# Side-chain swaps in an antibody against a bacterial deaminase

The target is a reactive intermediate/imine deaminase from Arthrobacter sp. Leaf69: MEPTYVMAESAPAPVGPYSHACGLPNGLLFLSGQTPIDPETGQLVSGGIEEQTARVFDNLGLVLEAAGSSWRDVVKVNVFLVDMDDFAAMNAVYARYFDGQYPARTTVAVAGLPLRARVEIELQAMRRVG

The starting antibody Fv has a heavy chain (HC) and a light chain (LC), each numbered sequentially: VH: QVQLQQSGPELVRPGASVKMSCKASGYRFLAFAIHWVKQRPGQALEWIGMILTIKDKTTLNQKFRGKATLNVDKSSNTAYMQLSSLTSEDSAVYYCARLYQLFGYWGQGTTLTVSS VL: DIQMTQSPASLSASVGETVTITCRASENIGNQLTWYQQKQGKSPQLLVYNINNLAEGVPSRFSGSGSGTQFSLKINSLQPEDFGGYFCQHYRNGRATFGGGTKLEVK

In silico complex, binder last:
Amino acid sequence: MEPTYVMAESAPAPVGPYSHACGLPNGLLFLSGQTPIDPETGQLVSGGIEEQTARVFDNLGLVLEAAGSSWRDVVKVNVFLVDMDDFAAMNAVYARYFDGQYPARTTVAVAGLPLRARVEIELQAMRRVG
Amino acid sequence: QVQLQQSGPELVRPGASVKMSCKASGYRFLAFAIHWVKQRPGQALEWIGMILTIKDKTTLNQKFRGKATLNVDKSSNTAYMQLSSLTSEDSAVYYCARLYQLFGYWGQGTTLTVSS
Amino acid sequence: DIQMTQSPASLSASVGETVTITCRASENIGNQLTWYQQKQGKSPQLLVYNINNLAEGVPSRFSGSGSGTQFSLKINSLQPEDFGGYFCQHYRNGRATFGGGTKLEVK
């Protein structure tokens, strides 16, 4: 069985040679990192860490749905921040996307992110199997 | 459950226009494009075009440029197709659908009859 | 544009037989090849996606295969409910292309 390559038509287009997600035959999904690009305009959303985190999660949600998955199927989250002082505000938005049972997580500060974004997030998830 | 509920049958005269609807439920409407497909009795499926719901952006089969116009109403999760300058060749069943990979969901179809 | 040539257009078979339906693409299309079943007067129903993945609830007597430009749907040990229409679809860049269809009739 070959890997499945997912391109979510409603998510922001990739800015390089990658897919929005790649799925293995066993249902494991690897999602590419999302930045806070507005899929309608192709531009970084205005606002601070709260607005940017929400946009990143909404973009990831578009990819999850296109891949046949959901937030409850997420098993790992990797959060990349430019400034760790944004941690508490990012967490407050983060919590809205999960229903009390949280996946594994890594959060780190990085030297920089594309487009001068303040946050980028990638996921691993399971595709819902009936 | 994913559901695409289409408007009822239409009987129209040649030269008129018709607008049919496709109401989506059971999923994030903005996560997927809506496609439109024509099928005349006993004939193959013919792709008309698609509308990318989040961008309100249409891609049409060249054959249907000037014939079909696609729109969405994001607030009601409804896609629309308007067919203009109707002739007997436009008599068919018209489907709305999600056609991406494992998400081949189809509406029940709208029958259009163009008759004098 | 990519063309999908489906064969045969019509096929007669008996319950218990094995049949194969073929789709040929005018160029290499990768793995975005889907099979649908369409009963008389009904909308299409998803059967196989990405060449060889059965949709939920589809019996294991159905199988898809192929690569590149040549693809097949095989139905082992036909059942009465398997008679009807079948067609392939390719999807790329927001555009769908359909094969001409195969009508599978009871002999």

The site spans the target's N-terminal strand and loop (Tyr5 to Ser10), a loop bearing Pro39 and Glu40, and a helix end around Glu65 and Ala66. All structures and outcomes here come from computational prediction of the interface, not from measurement.

## Step 1: HC Y100F

Problem: HC Tyr100, in CDR-H3, hydrogen-bonds to the backbone of target Met7. Could Y100F boost binding?

Solution: No, predicted binding falls, and no reliable pose emerges. The missing hydroxyl may matter in this particular background.

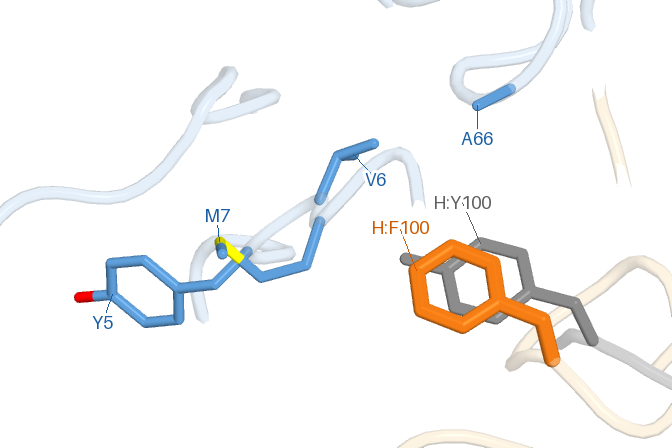
HC Y100F near target Tyr5, Val6, Met7 and Ala66, with the old side chain gray, the new one orange and the target blue. Each close-up shows one of several predicted models, with close polar atoms joined by dashes; some don't hold up in repeat predictions, and the text doesn't count them.

## Step 2: LC N93W

Problem: LC Asn93, in CDR-L3, grazes target Glu9. Does N93W leave affinity intact?

Solution: No, predicted affinity drops. The model cannot place the antibody confidently, so crowding by the bulky indole is only a guess.

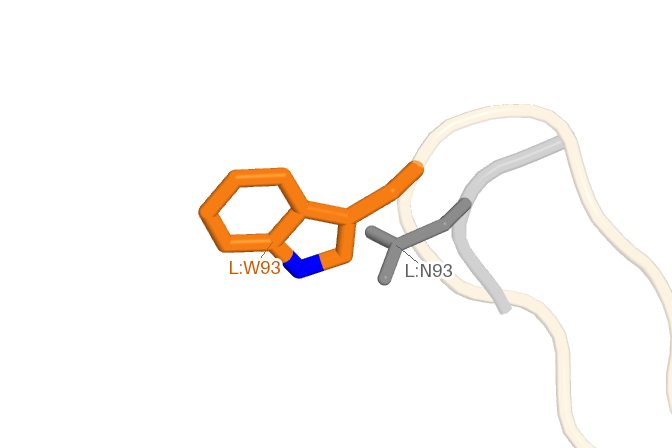
LC N93W, with no target residue near enough to draw.

## Step 3: HC L52R and Y100P

Problem: HC Leu52, in CDR-H2, rests against target Glu9, while HC Tyr100 bonds to the target's Met7 backbone. Briefly, what do L52R and Y100P do to binding?

Solution: They are predicted to impair it, leaving the pose uncertain. Arginine may fit poorly despite its complementary charge, or proline may distort CDR-H3.

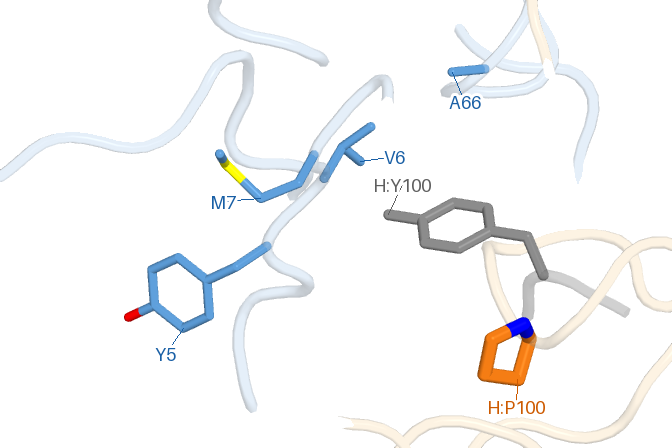
HC Y100P near target Tyr5, Val6, Met7 and Ala66.

## Step 4: HC F32H and Q101Y

Problem: HC Phe32, in CDR-H1, lies against target Glu65 and Ala66, and HC Gln101 hydrogen-bonds to the target's Tyr5 backbone. How do F32H and Q101Y alter the interaction?

Solution: The predicted interaction is diminished, with no dependable pose. Histidine offers less hydrophobic surface and tyrosine lacks glutamine's amide, so either could be responsible.

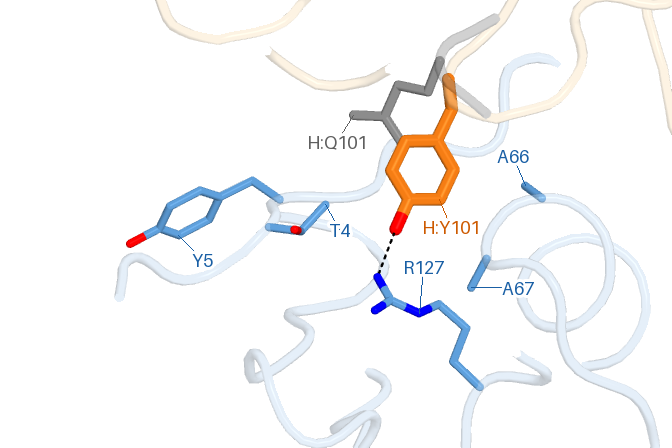
HC Q101Y near target Thr4, Tyr5, Ala66, Ala67 and Arg127.

## Step 5: LC G94K

Problem: LC Gly94 hydrogen-bonds through its backbone to target Glu9. With G94K, is binding tighter, looser or the same?

Solution: Looser, by prediction, and the pose is unresolved. Glycine may permit a loop shape that lysine cannot adopt.

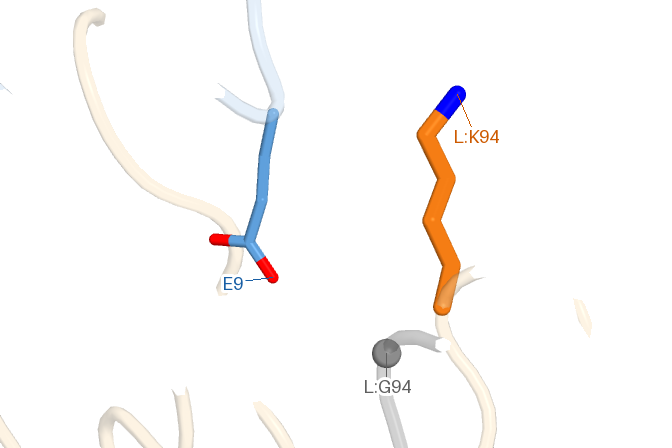
LC G94K beside target Glu9.

## Step 6: HC F103M and LC N31D

Problem: HC Phe103, in CDR-H3, contacts target Ala66 and Gly68, and LC Asn31, in CDR-L1, brushes target Pro3. Would F103M with N31D bind better or worse than the best design so far?

Solution: Worse, the model predicts. Without a trustworthy pose, we cannot separate the lost ring from the added charge.

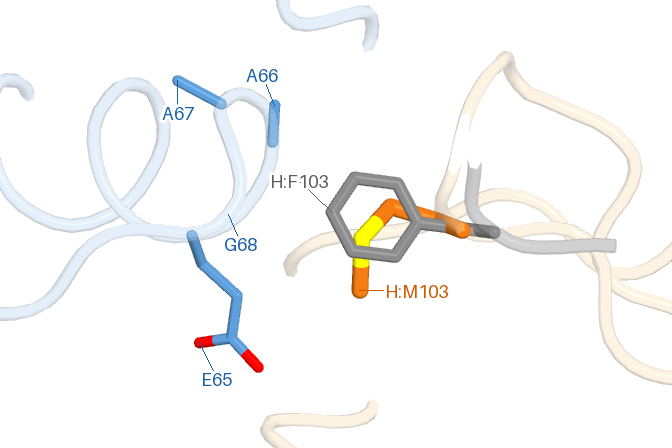
HC F103M near target Glu65, Ala66, Ala67 and Gly68.

## Step 7: HC R28N

Problem: HC Arg28, in CDR-H1, leans on target Glu65. Could R28N boost binding?

Solution: Yes, predicted binding improves, and R28N is carried forward. HC Asn28 makes a backbone hydrogen bond to target Glu65. Arginine formed no salt bridge there, and a smaller residue may let the main chain approach.

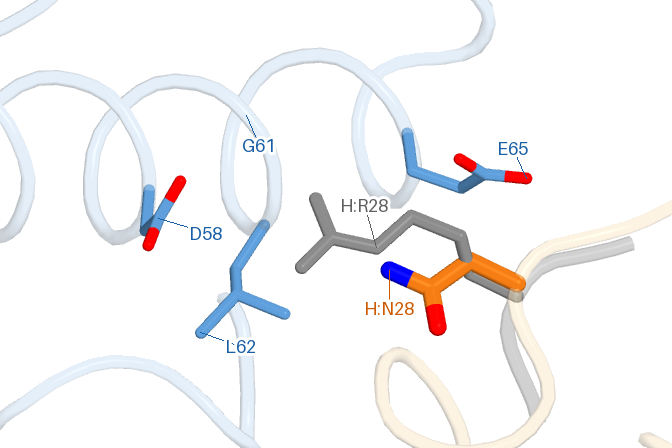
HC R28N near target Asp58, Gly61, Leu62 and Glu65.

## Step 8: HC Y100F and LC I51T

Problem: HC Tyr100 now touches target Met7 and Ala66 while keeping its hydrogen bond. LC Ile51, in CDR-L2, has no stable target contact. Do Y100F and I51T leave affinity intact?

Solution: Predicted affinity actually increases, and both swaps are kept. HC Phe100 trades the hydrogen bond for packing against target Glu9 and Ala66, HC Ile54 reaches target Leu62, and LC Thr51 makes no lasting contact. The ring may settle differently here. Since Y100F alone lost in step 1, its value seems to depend on R28N, I51T or both.

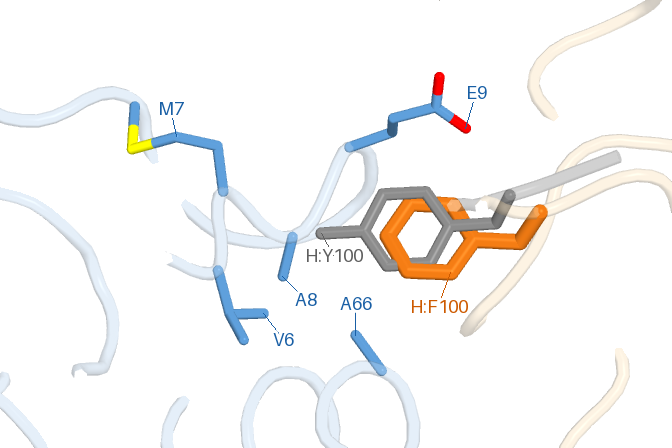
HC Y100F near target Val6, Met7, Ala8, Glu9 and Ala66.

## Step 9: HC A33Y and L102V

Problem: HC Ala33, in CDR-H1, skims target Glu9, and HC Leu102 skims target Ala66 and Ala67. Briefly, what do A33Y and L102V do to binding?

Solution: They impair it in the model. HC Tyr33 gains packing and a backbone hydrogen bond with target Glu9, and HC Lys55 meets target Glu40, while HC Val102 loses touch. HC Leu52, LC Tyr91 and LC Gly94 all lose contacts with that Glu9, suggesting the new ring displaces established partners.

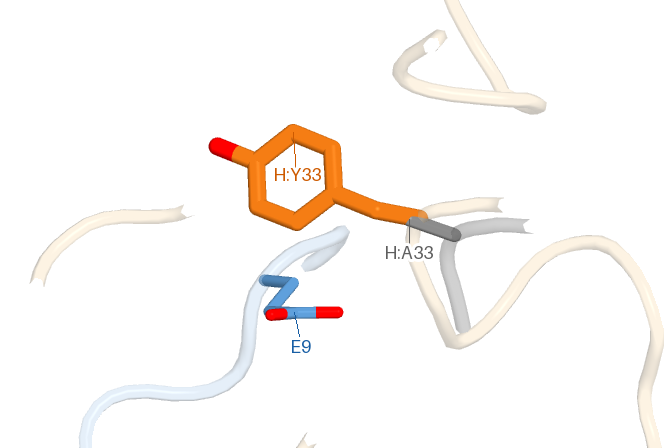
HC A33Y beside target Glu9.

## Step 10: LC G94K

Problem: LC Gly94 still bonds through its backbone to target Glu9. How does G94K alter the interaction in the current design?

Solution: The computed interaction is diminished. LC Lys94 only grazes the glutamate, and HC Ile54 leaves target Leu62. As in step 5, backbone geometry seems to count for more than opposite charge.

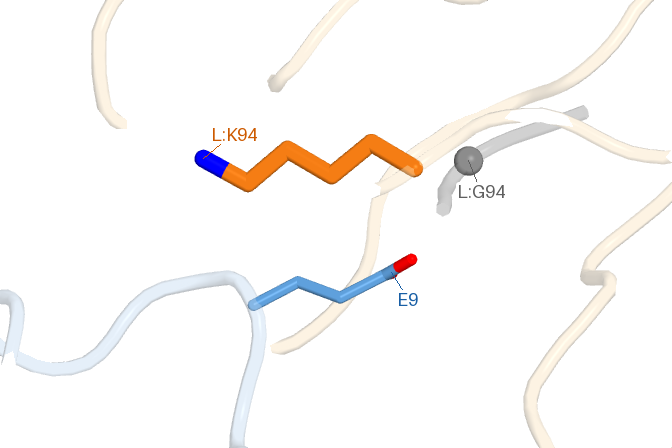
LC G94K beside target Glu9.

## Step 11: HC K55Y

Problem: HC Lys55, in CDR-H2, lightly touches target Pro39 and Glu40. With K55Y, is binding tighter, looser or the same?

Solution: Far looser, by prediction, with no credible pose. Such faint contacts hardly explain this, though losing a positive charge near an acidic loop could contribute.

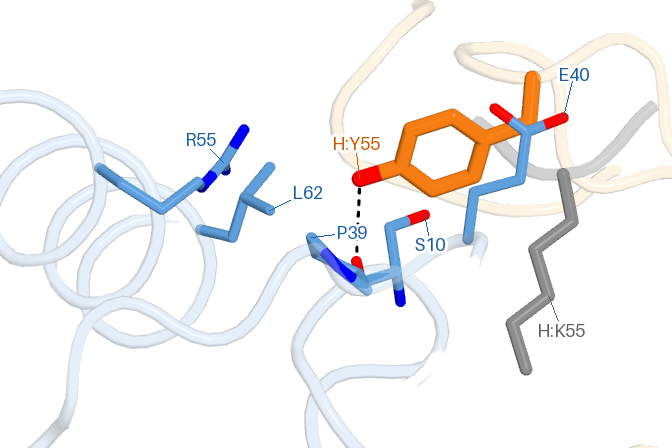
HC K55Y near target Ser10, Pro39, Glu40, Arg55 and Leu62.

## Step 12: HC F103D

Problem: HC Phe103 no longer holds a steady target contact. Would F103D bind better or worse than the best design so far?

Solution: Better, the model predicts, so F103D stays. HC Asp103 also makes no steady contact, but HC Gln101 gains a hydrogen bond to the target's Met7 backbone. The benefit is probably indirect, through the shape of CDR-H3.

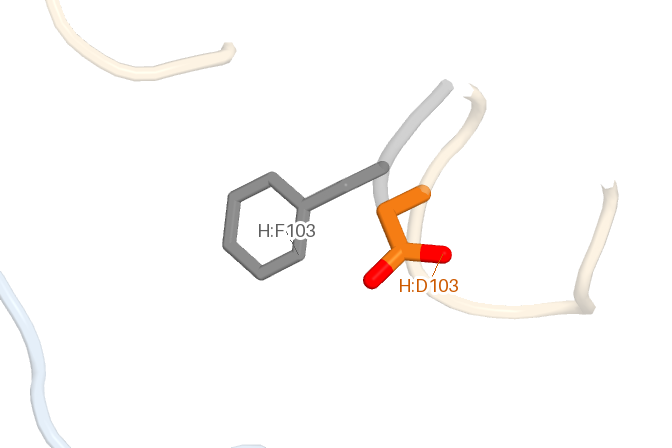
HC F103D, with no target residue near enough to draw.

## Step 13: HC I54S and F100W

Problem: HC Ile54, in CDR-H2, nestles against target Ser10, Pro39 and Leu62, and HC Phe100 against target Val6, Met7, Glu9 and Ala66. Could I54S with F100W boost binding?

Solution: No, predicted binding falls sharply, and no convincing pose remains. Serine may underfill one spot, or tryptophan overfill the other.

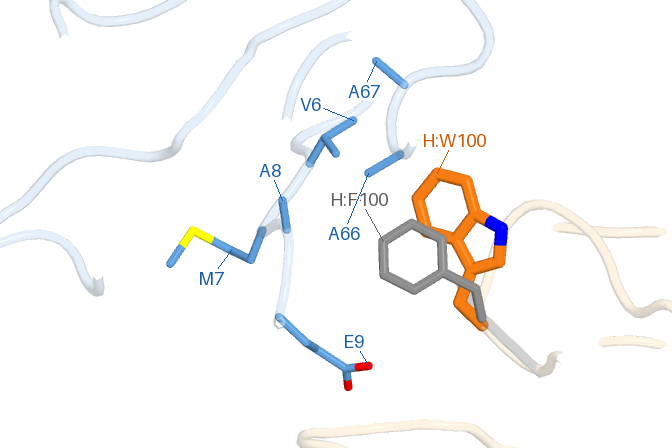
HC F100W, laid onto the earlier design's pose, near target Val6, Met7, Ala8, Glu9, Ala66 and Ala67.

## Step 14: HC Q101N

Problem: HC Gln101 hydrogen-bonds to the backbones of target Tyr5 and Met7. Does Q101N leave affinity intact?

Solution: No, modelled affinity drops. HC Asn101 merely brushes target Tyr5, although HC Leu102 picks up target Thr4. One methylene shorter, the amide probably cannot reach the strand.

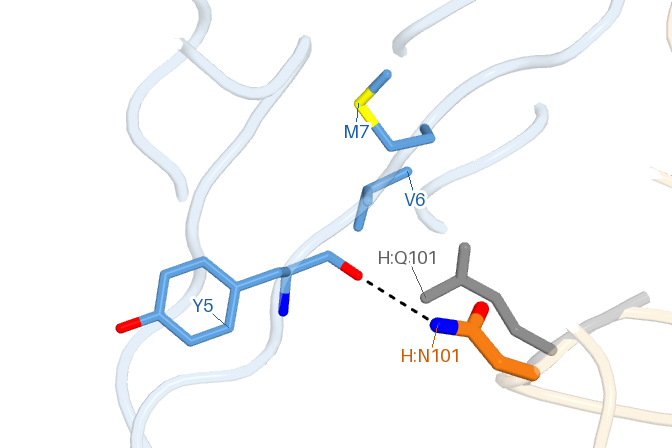
HC Q101N near target Tyr5, Val6 and Met7.

## Step 15: HC L30M

Problem: HC Leu30, in CDR-H1, makes a backbone hydrogen bond to target Ser10. Briefly, what does L30M do to binding?

Solution: It has little predicted effect and is not kept. HC Met30 retains the bond, plausibly because it needs only the main chain. The salt bridge from HC Lys74 to target Glu40 disappears without evident cost.

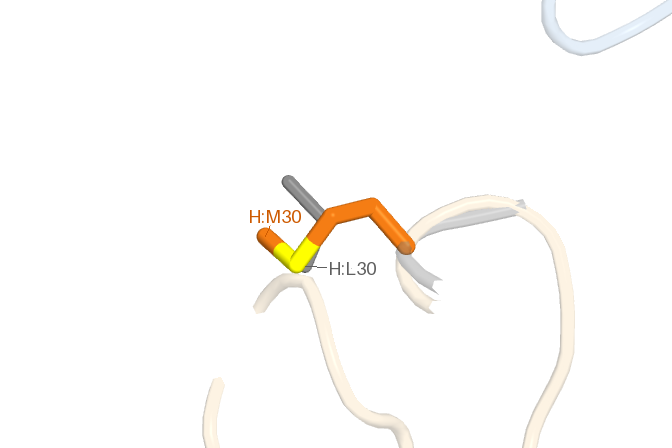
HC L30M, with no target residue near enough to draw.

## Step 16: HC N28G

Problem: HC Asn28 bonds through its backbone to target Glu65. How does N28G alter the interaction?

Solution: The predicted interaction is about the same, so HC Asn28 stays. Glycine keeps the bond, suggesting that step 7 owed more to removing arginine than to adding an amide.

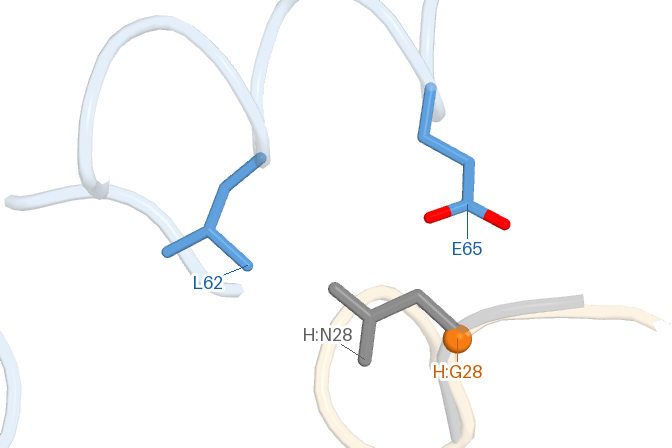
HC N28G near target Leu62 and Glu65.

## The resulting design

The best design overall, from step 12, carries HC R28N, Y100F and F103D with LC I51T: VH: QVQLQQSGPELVRPGASVKMSCKASGYNFLAFAIHWVKQRPGQALEWIGMILTIKDKTTLNQKFRGKATLNVDKSSNTAYMQLSSLTSEDSAVYYCARLFQLDGYWGQGTTLTVSS VL: DIQMTQSPASLSASVGETVTITCRASENIGNQLTWYQQKQGKSPQLLVYNTNNLAEGVPSRFSGSGSGTQFSLKINSLQPEDFGGYFCQHYRNGRATFGGGTKLEVK

It is predicted to bind far better than the start, with moderate confidence in the modelled interface.

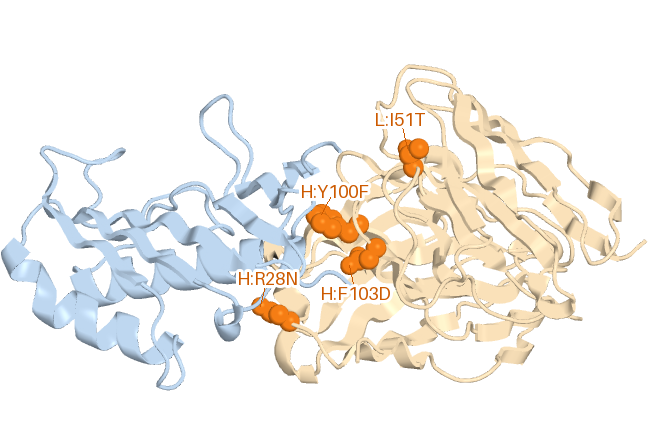
The final complex, with the target pale blue, the binder pale orange and the changed side chains as orange spheres.

## What this target wants

The predictions favor backbone hydrogen bonds supported by snug packing. HC Gln101 supplies an amide long enough to reach the main chain of target Tyr5 and Met7. HC positions 28, 30 and 31 use their own backbones to engage target Glu65 and Ser10, with asparagine or glycine preferred over arginine at 28.

Hydrophobic packing comes from HC Phe32, Ile54 and Phe100, the last favored only alongside other swaps. Target Glu9 is held by HC Leu52, LC Tyr91 and LC Gly94, while LC Tyr49 hydrogen-bonds to target Arg127. Off the contact surface, aspartate suits HC position 103.

The predictions discourage adding bulk around target Glu9, shortening HC Gln101 and replacing HC Lys55 with tyrosine. They also warn against assuming that a nearby glutamate calls for a positive side chain.